The starting design was an antibody Fv modelled against the RCK C-terminal domain of MG323, an uncharacterized protein from Mycoplasma genitalium. Residues are numbered sequentially along each chain, not by an antibody scheme.

Target: HGLENEIINLGNEIIFIRSAVNNKAFFNKRLEEINFRQNTDANIISIMRSNKTVVFPLGPNTEIQPGDIITAVCQQKSLNKYLNYINP

Starting design: VH: EVQLVESGGGVVQPGGSLRLSCAASGFTFILLLSSWIRQAPGKGLEWVSGIIVVLGETYYRDSVKGRFTISRDNSRKTLYLQMNSLRAEDTAVYYCARADLDPGGSLAMSYWGQGTTVTVSS VL: DIVMTQTPLSLPVTPGEPASISCRSNQDLLFLKDNNDLEWYLQKPGQSPRLLIYKASNRASGVPDRFSGSGAGTDFTLRISRVEAEDVGVYYCMQNLQFPYTFGQGTKVDIK

Computed backbone of the complex, before any changes:
Amino acid sequence: HGLENEIINLGNEIIFIRSAVNNKAFFNKRLEEINFRQNTDANIISIMRSNKTVVFPLGPNTEIQPGDIITAVCQQKSLNKYLNYINP
Amino acid sequence: EVQLVESGGGVVQPGGSLRLSCAASGFTFILLLSSWIRQAPGKGLEWVSGIIVVLGETYYRDSVKGRFTISRDNSRKTLYLQMNSLRAEDTAVYYCARADLDPGGSLAMSYWGQGTTVTVSS
Amino acid sequence: DIVMTQTPLSLPVTPGEPASISCRSNQDLLFLKDNNDLEWYLQKPGQSPRLLIYKASNRASGVPDRFSGSGAGTDFTLRISRVEAEDVGVYYCMQNLQFPYTFGQGTKVDIK
Repeated sequence: HGLENEIINLGNEIIFIRSAVNNKAFFNKRLEEINFRQNTDANIISIMRSNKTVVFPLGPNTEIQPGDIITAVCQQKSLNKYLNYINP
Repeated sequence: EVQLVESGGGVVQPGGSLRLSCAASGFTFILLLSSWIRQAPGKGLEWVSGIIVVLGETYYRDSVKGRFTISRDNSRKTLYLQMNSLRAEDTAVYYCARADLDPGGSLAMSYWGQGTTVTVSS
Repeated sequence: DIVMTQTPLSLPVTPGEPASISCRSNQDLLFLKDNNDLEWYLQKPGQSPRLLIYKASNRASGVPDRFSGSGAGTDFTLRISRVEAEDVGVYYCMQNLQFPYTFGQGTKVDIK
């Protein structure tokens, strides 16, 4: 399916991004360990597992797994920083 | 089985106040963007106010700015529209609509309530 | 505010035939590369609006494939390839490029 990155404009340069996670360095790491917000300037909102289960709310101990699709919110200016981090 | 139900409409005099509610049920997902849209009798749709729920940021059309306040009660999963200093031109059916974050769902306003009627008359 | 203008405002149709509705904005609705922030809604008589099309050309879940959206920038079209009786109602375009979101005036589609 073509949902590699789905980007929704929310107005005022705020965007929602739904992305497949392909960075193998994240697999089986806790969100606390990867410093997602610090490295992307994005707020991760939820994770959908490969079996379609949605993880919400998220905590620092939540792990990223192979096949995850994440949903995040960021400023438009941070889009490339986010994309480069999630899928280098 | 996702439902949005508006309530709180009624008849008020100019200058009066009403609080509309939009109660959500059947959701296990994050509220993303919620909007109030109104429709005056015999007229088209008009976006009134919205909230980006995860950020707490609120937006208003100019004609209601300063008079209307959109807010949320997280414990009840309820969206509110506090309407003060009501004018005759605010008479309309008010809908709440949501763009929810869900697996495989649409990110546009896919969920709409049935509307609640506000009548401002002397 | 972005102004959305629909034509025609009234569209009598014959079942089985195609129909087209035009929507024009006074500003370019392109967001980033290929995303045009234009949506189409249908409000059937006595009902709440229903999303048909998002990002100018993507059908919402459950919307029949006889509905299609096209266009870019400032000019957009909703097409119904073969109108059915259940398609009567008022069609609205809406921009969601920036707040406040704004709708066109609506196009009333009705059976002759």

The light chain lay along a target strand and the adjoining loop. Light-chain Phe31 rested against target Asn9, Ile15 and Gln76, light-chain Phe99 covered target Leu10 and Gly11, and light-chain Asp37 and the Leu97 backbone hydrogen-bonded to target Asn9. The heavy chain set leucines, isoleucines and a valine against a largely hydrophobic surface that included target Ile8, Leu10, Ile14, Phe16, Ile45 and Val73. All structures and binding effects described here were computed, not measured.

For the first mutant, combining heavy-chain P103E and L107F with light-chain D37S, the predicted binding verdict was neutral. Heavy-chain Phe107 kept target Ile8 and exchanged Glu6 for Leu10, while heavy-chain Glu103 only grazed target Met48, against which the proline had packed. Light-chain Ser37 preserved the hydrogen bond to target Asn9. Gains and losses may have cancelled, and the starting design remained the running best.

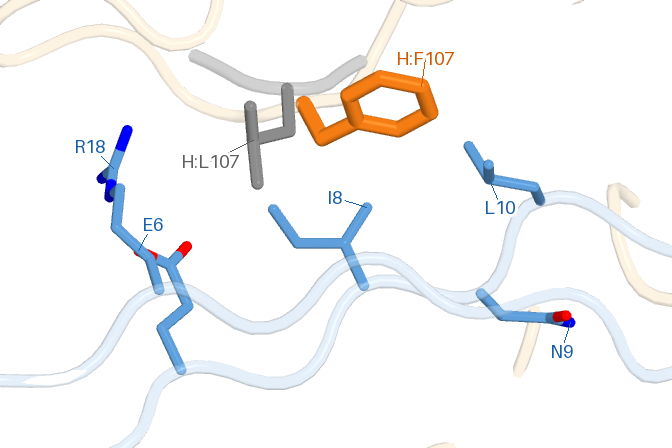
Heavy-chain L107F near target Glu6, Ile8 and Leu10, with the old side chain in gray, the new one in orange and target residues in blue. Only one of the repeated predictions is pictured each time, with dashes for its possible hydrogen bonds; the text goes by what most predictions agree on, which may be fewer bonds.

According to the prediction, light-chain Y101E made the binder worse at holding the target. The tyrosine had only brushed target Leu10, yet the mutant could not be placed with confidence. A carboxylate was probably a poor substitute for an aromatic ring beside that hydrophobic residue.

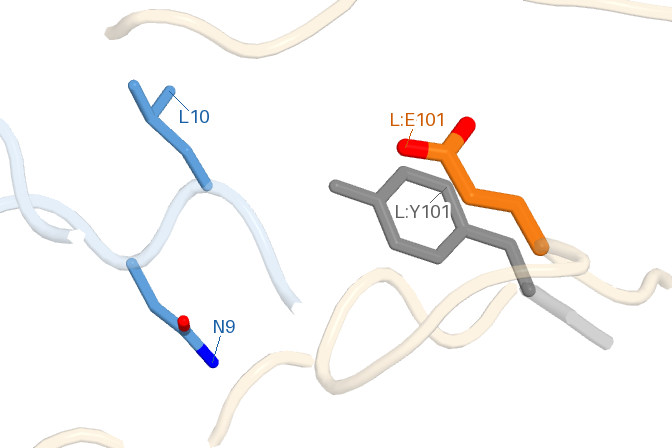
Light-chain Y101E near target Asn9 and Leu10.

Judged against the running best, the light-chain F99L mutant had a looser predicted hold. The phenylalanine had covered target Leu10 and Gly11, and no reliable binding arrangement emerged with leucine. Glycine leaves the backbone exposed, which may suit a flat ring better than a branched side chain.

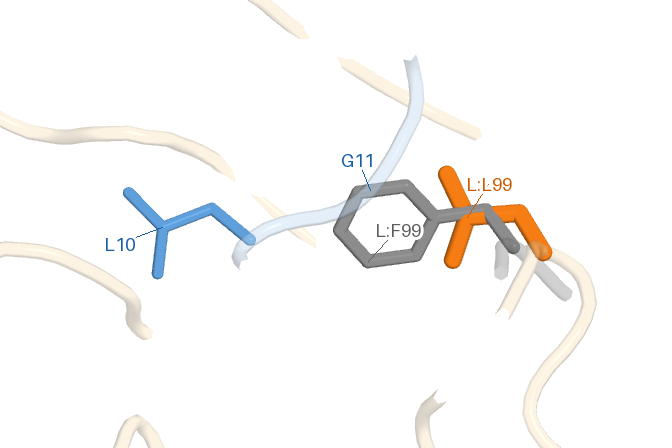
Light-chain F99L, laid onto the earlier design's pose, near target Leu10 and Gly11.

For heavy-chain L107I, the computed verdict was favorable. Leucine had contacted target Glu6 and Ile8, whereas isoleucine lay against Ile8 and Phe16, plausibly a better match for a nonpolar side chain. A backbone-to-backbone hydrogen bond also appeared between light-chain Leu97 and target Asn12. This mutant became the running best.

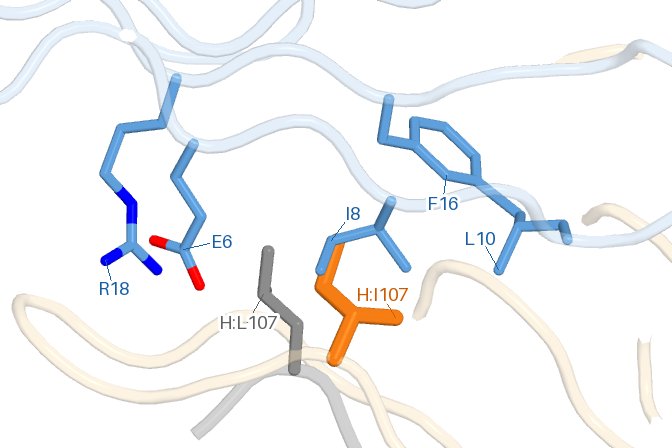
Heavy-chain L107I near target Glu6, Ile8 and Phe16.

Heavy-chain G104Q with light-chain F31N and F99Q was predicted to make the binder far worse at holding the target, and its placement became uncertain. The heavy-chain glycine had made no steady contact, but the light-chain rings had covered target Asn9 through Asn12, Ile15 and Gln76 between them. Replacing both with polar amides probably sacrificed much of that packing, although the swaps were not separated.

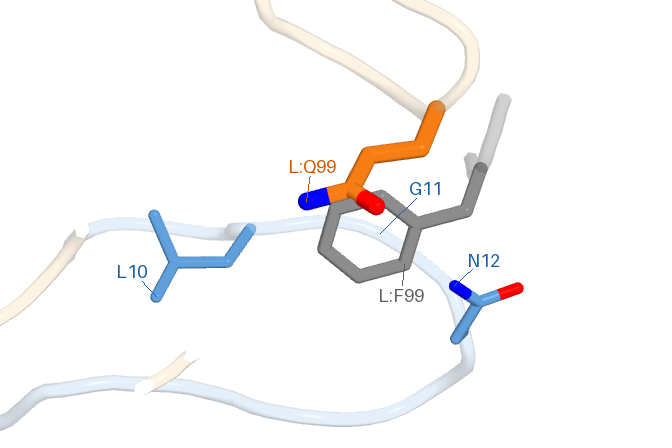
Light-chain F99Q near target Leu10, Gly11 and Asn12.

With light-chain F31Y and Y101F, the modelled hold was far looser than that of the running best, and no dependable pose was found. One swap added a hydroxyl to the ring lying against target Asn9, Ile15 and Gln76. The other removed the hydroxyl from light-chain Tyr101, which in the running best packed against target Leu10 and hydrogen-bonded to its backbone. Either crowding or the loss of that bond could have been responsible.

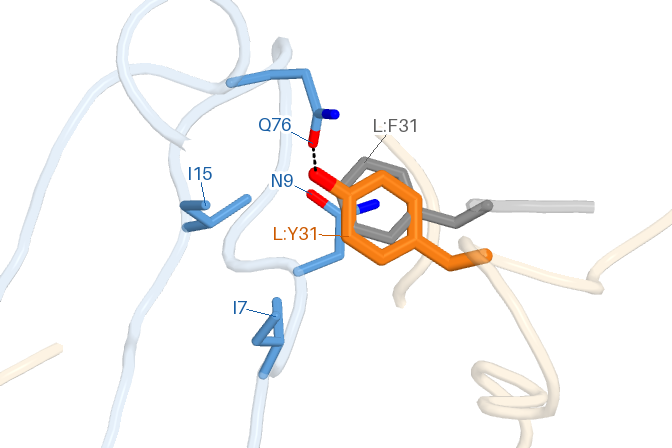
Light-chain F31Y near target Asn9, Ile15 and Gln76.

Looking at heavy-chain G104D with light-chain L97Y and Q98H, the predicted verdict was neutral. Light-chain Tyr97 retained the backbone bonds to target Asn9 and Asn12, and light-chain His98 packed against Asn12, which the glutamine had only skimmed. Heavy-chain Asp104 gained a backbone hydrogen bond to target Arg18, but heavy-chain Asp102 lost its own. The mutant was set aside.

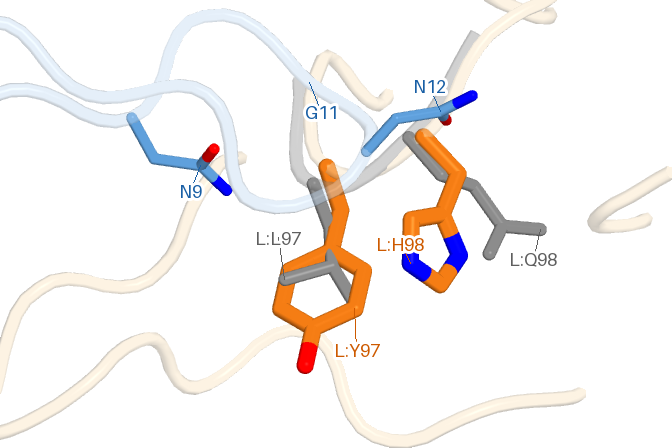
Light-chain L97Y and Q98H near target Asn9, Gly11 and Asn12.

The prediction for heavy-chain D102Y with light-chain Y101F was a binder worse at holding the target, with no trustworthy pose. The aspartate had bonded to target Arg18 through its backbone, which a tyrosine could in principle also do. Suspicion therefore fell again on the missing light-chain Tyr101 hydroxyl, although Y101F was never tested alone.

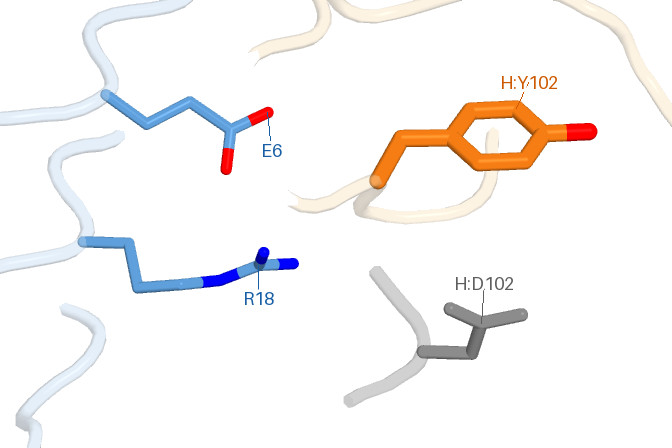
Heavy-chain D102Y, laid onto the earlier design's pose, near target Glu6 and Arg18.

The heavy-chain L32I mutant had a computed hold neither firmer nor looser than that of the running best. Leucine had packed against target Phe16, whereas isoleucine made no steady contact, and light-chain Leu97 and Phe99 lost their backbone bonds to target Asn12. The contacts did not explain why these losses were tolerated, and the swap was not adopted at this point.

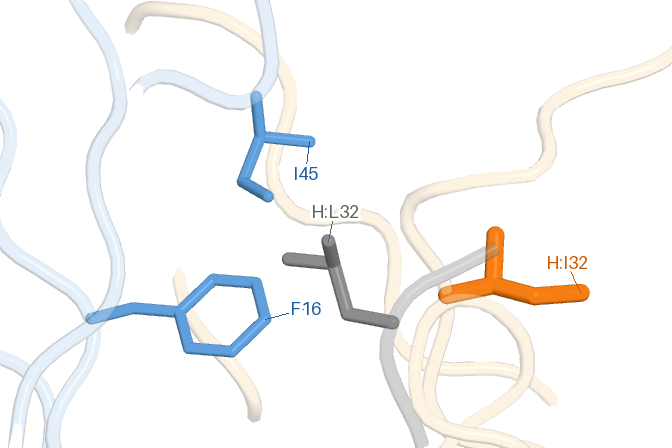
Heavy-chain L32I near target Phe16 and Ile45.

For heavy-chain Y59N with light-chain N96R, the predicted verdict was unfavorable. Both original residues had made only glancing contacts, the tyrosine with target Asn12 and Ile14 and the asparagine with target Asn9 through Gly11. The mutant could not be positioned reliably. A long, charged arginine may have lacked room beside the strand, but the lost tyrosine could also have mattered.

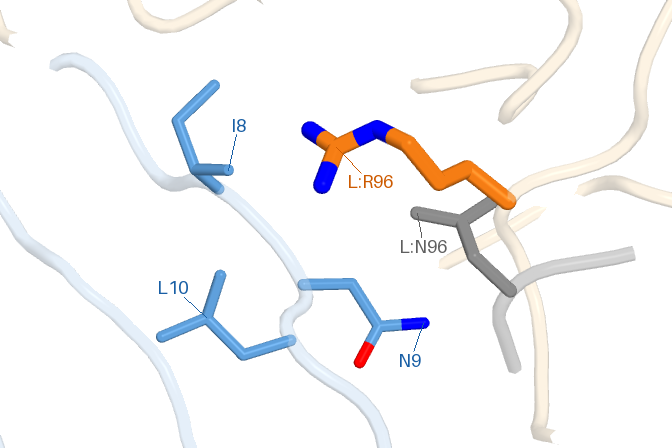
Light-chain N96R near target Ile8, Asn9 and Leu10.

According to the prediction, heavy-chain A99I with light-chain L97Y and Q98H made the binder better at holding the target. Light-chain Tyr97 again kept its backbone bonds, and light-chain His98 again packed against target Asn12. Heavy-chain position 99 made no steady target contact as either residue, and heavy-chain Ile107 lost target Phe16. Since the light-chain pair had been neutral alongside G104D, either the new isoleucine helped indirectly or that aspartate had masked a benefit. All three swaps entered the running best.

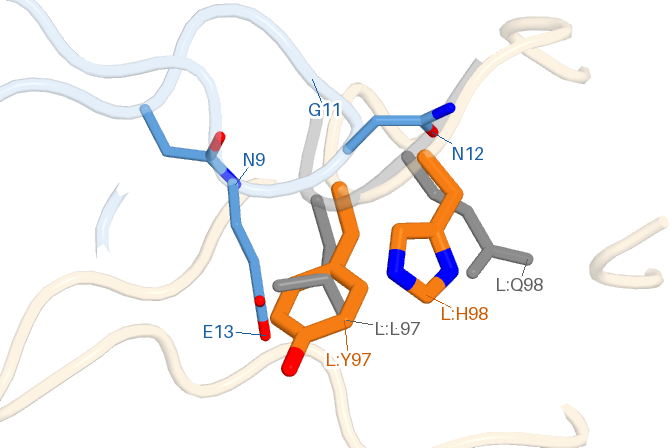
Light-chain L97Y and Q98H near target Asn9, Gly11, Asn12 and Glu13.

Against this running best, the light-chain D37H mutant's modelled hold was neither firmer nor looser. Histidine still packed against target Asn9 but gave up the aspartate's hydrogen bond, suggesting that neither this bond nor the negative charge was essential.

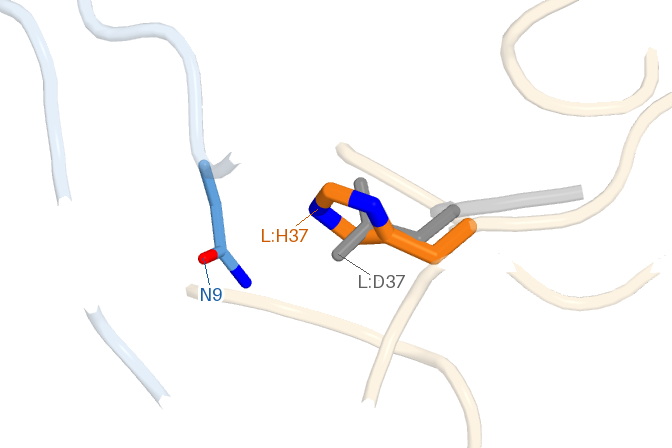
Light-chain D37H near target Asn9.

Looking at heavy-chain L32F, the computed verdict was unfavorable. The ring contacted target Phe16 as leucine had, and heavy-chain Leu101 also reached Phe16. The contacts thus offered no clear explanation, though the larger side chain may have fitted the space poorly.

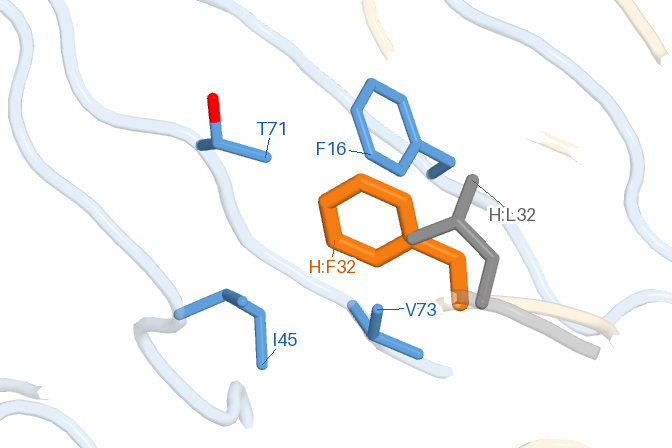
Heavy-chain L32F near target Phe16, Ile45, Thr71 and Val73.

Heavy-chain L32I with light-chain D37S was predicted to make the binder better at holding the target. Heavy-chain Ile32 now touched both target Leu10 and Phe16, and the smaller, uncharged light-chain Ser37 kept the hydrogen bond to target Asn9. Elsewhere on the heavy chain, Val54 shifted from target Phe16 to Val73, Leu55 gained target Ile14, and Leu101 gained target Phe16. The hydrophobic surfaces appeared to fit more closely. Each swap had earlier appeared in a neutral mutant, so neither could be credited alone, and both were carried forward.

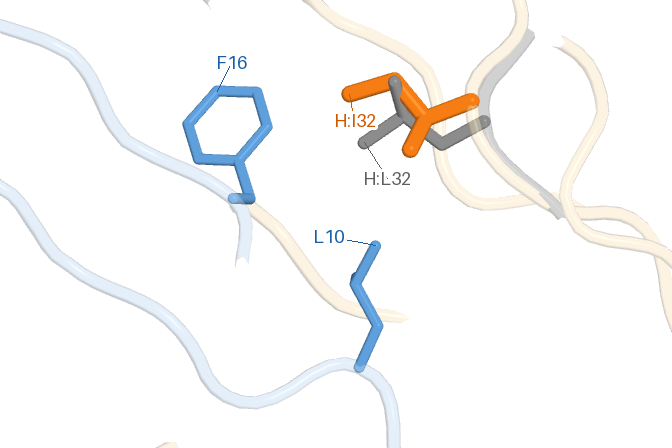
Heavy-chain L32I near target Leu10 and Phe16.

The heavy-chain S106I mutant's predicted hold was no firmer or looser than that of the running best. Neither residue made steady target contact, so the added hydrophobic surface apparently found no partner. Heavy-chain Leu55 lost target Ile14 without evident cost.

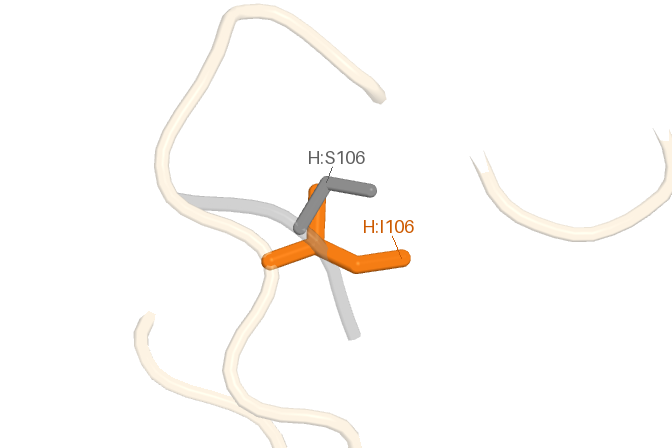
Heavy-chain S106I, with no target residue close enough to be drawn.

For light-chain K55N, the modelled verdict was neutral. Lysine had lain against target Ile8, whereas the shorter asparagine hydrogen-bonded to the backbone of target Ile7. Packing and a polar bond seemed roughly interchangeable here, and the lysine was retained.

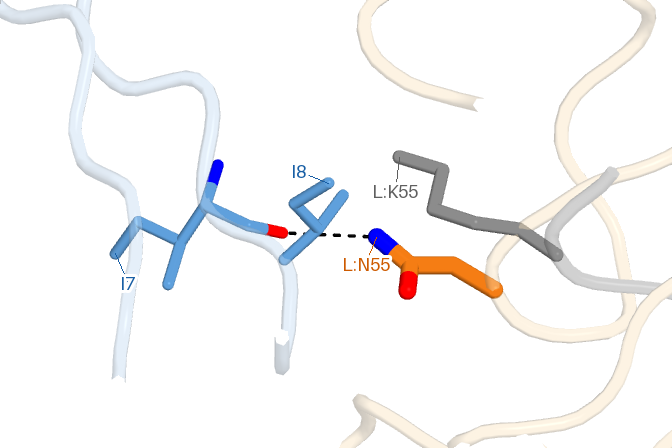
Light-chain K55N near target Ile7 and Ile8.

According to the prediction, heavy-chain S34T with S110A made the binder worse at holding the target. Neither position had steady target contact before or after, and the interface lost no contacts, which left the result unexplained. An effect on packing within the antibody was possible.

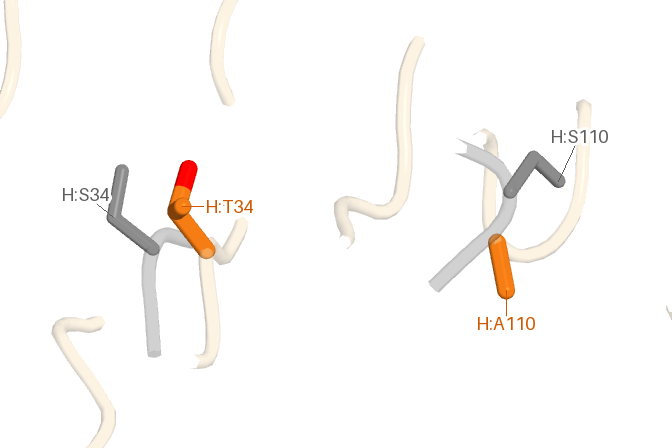
Heavy-chain S34T and S110A, with no target residue close enough to be drawn.

Judged against the running best, the mutant carrying heavy-chain I30V and L33D had a far looser predicted hold. Valine kept the contact with target Phe56, and aspartate, like the leucine before it, only grazed target Leu10. However, light-chain Tyr101 no longer packed against Leu10, and heavy-chain Leu101 lost target Thr71. A charge beside the hydrophobic patch was the likelier cause, although the swaps were not tested separately.

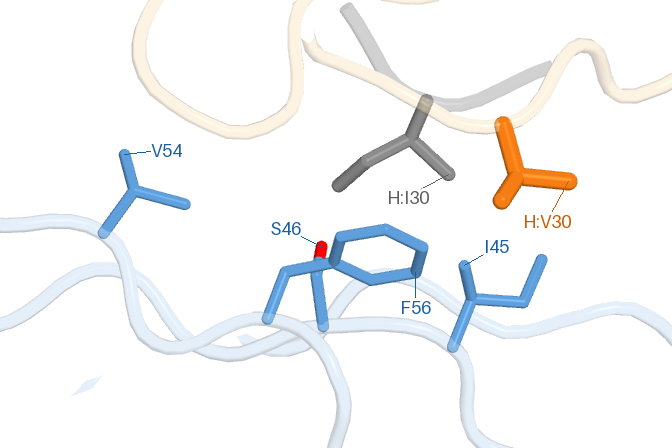
Heavy-chain I30V near target Ile45, Ser46, Val54 and Phe56.

The best design overall carried heavy-chain L32I, A99I and L107I and light-chain D37S, L97Y and Q98H. It was predicted to bind far better than the starting design, with moderate confidence in the modelled interface.

Final design: VH: EVQLVESGGGVVQPGGSLRLSCAASGFTFILILSSWIRQAPGKGLEWVSGIIVVLGETYYRDSVKGRFTISRDNSRKTLYLQMNSLRAEDTAVYYCARIDLDPGGSIAMSYWGQGTTVTVSS VL: DIVMTQTPLSLPVTPGEPASISCRSNQDLLFLKDNNSLEWYLQKPGQSPRLLIYKASNRASGVPDRFSGSGAGTDFTLRISRVEAEDVGVYYCMQNYHFPYTFGQGTKVDIK

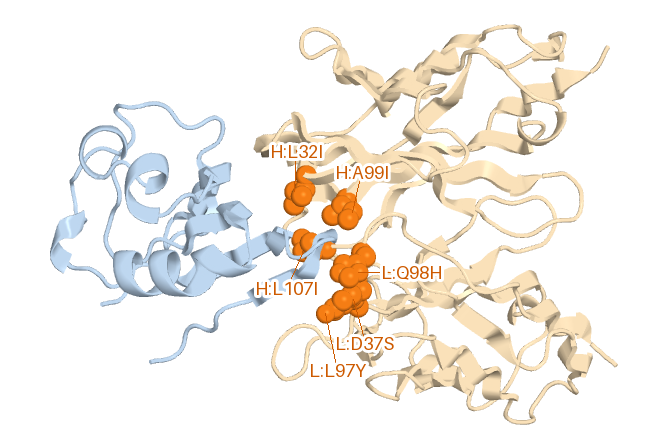
The whole final complex, with the target in pale blue, the binder in pale orange and side chains that differ from the start as orange spheres.

Taken together, the predictions favored a binder that followed the target backbone from Ile7 to Asn12 while covering the neighbouring hydrophobic surface. On the light chain, that meant phenylalanine at 99 over target Leu10 and Gly11, tyrosine at 101 bonding to the Leu10 backbone, and probably phenylalanine at 31 against target Ile15 and Gln76. Light-chain position 97 bonded to target Asn9 and Asn12 through its backbone as either leucine or tyrosine, while light-chain positions 37 and 55 accepted more than one polar residue.

On the heavy chain, the predictions favored medium-sized aliphatic side chains: isoleucine at 107 against target Ile8 and Phe16, and isoleucine or leucine at 32 beside Phe16. Heavy-chain Ile30, Ile52, Val54, Leu55 and Leu101 completed the nonpolar cover. The changes to avoid were an aromatic ring at heavy-chain 32, leucine at light-chain 99 and glutamate at light-chain 101. On the weaker evidence of combined swaps, the predictions also argued against removing the light-chain Tyr101 hydroxyl, making the light-chain phenylalanines more polar, or placing a charge at heavy-chain 33 or light-chain 96, both close to target Leu10.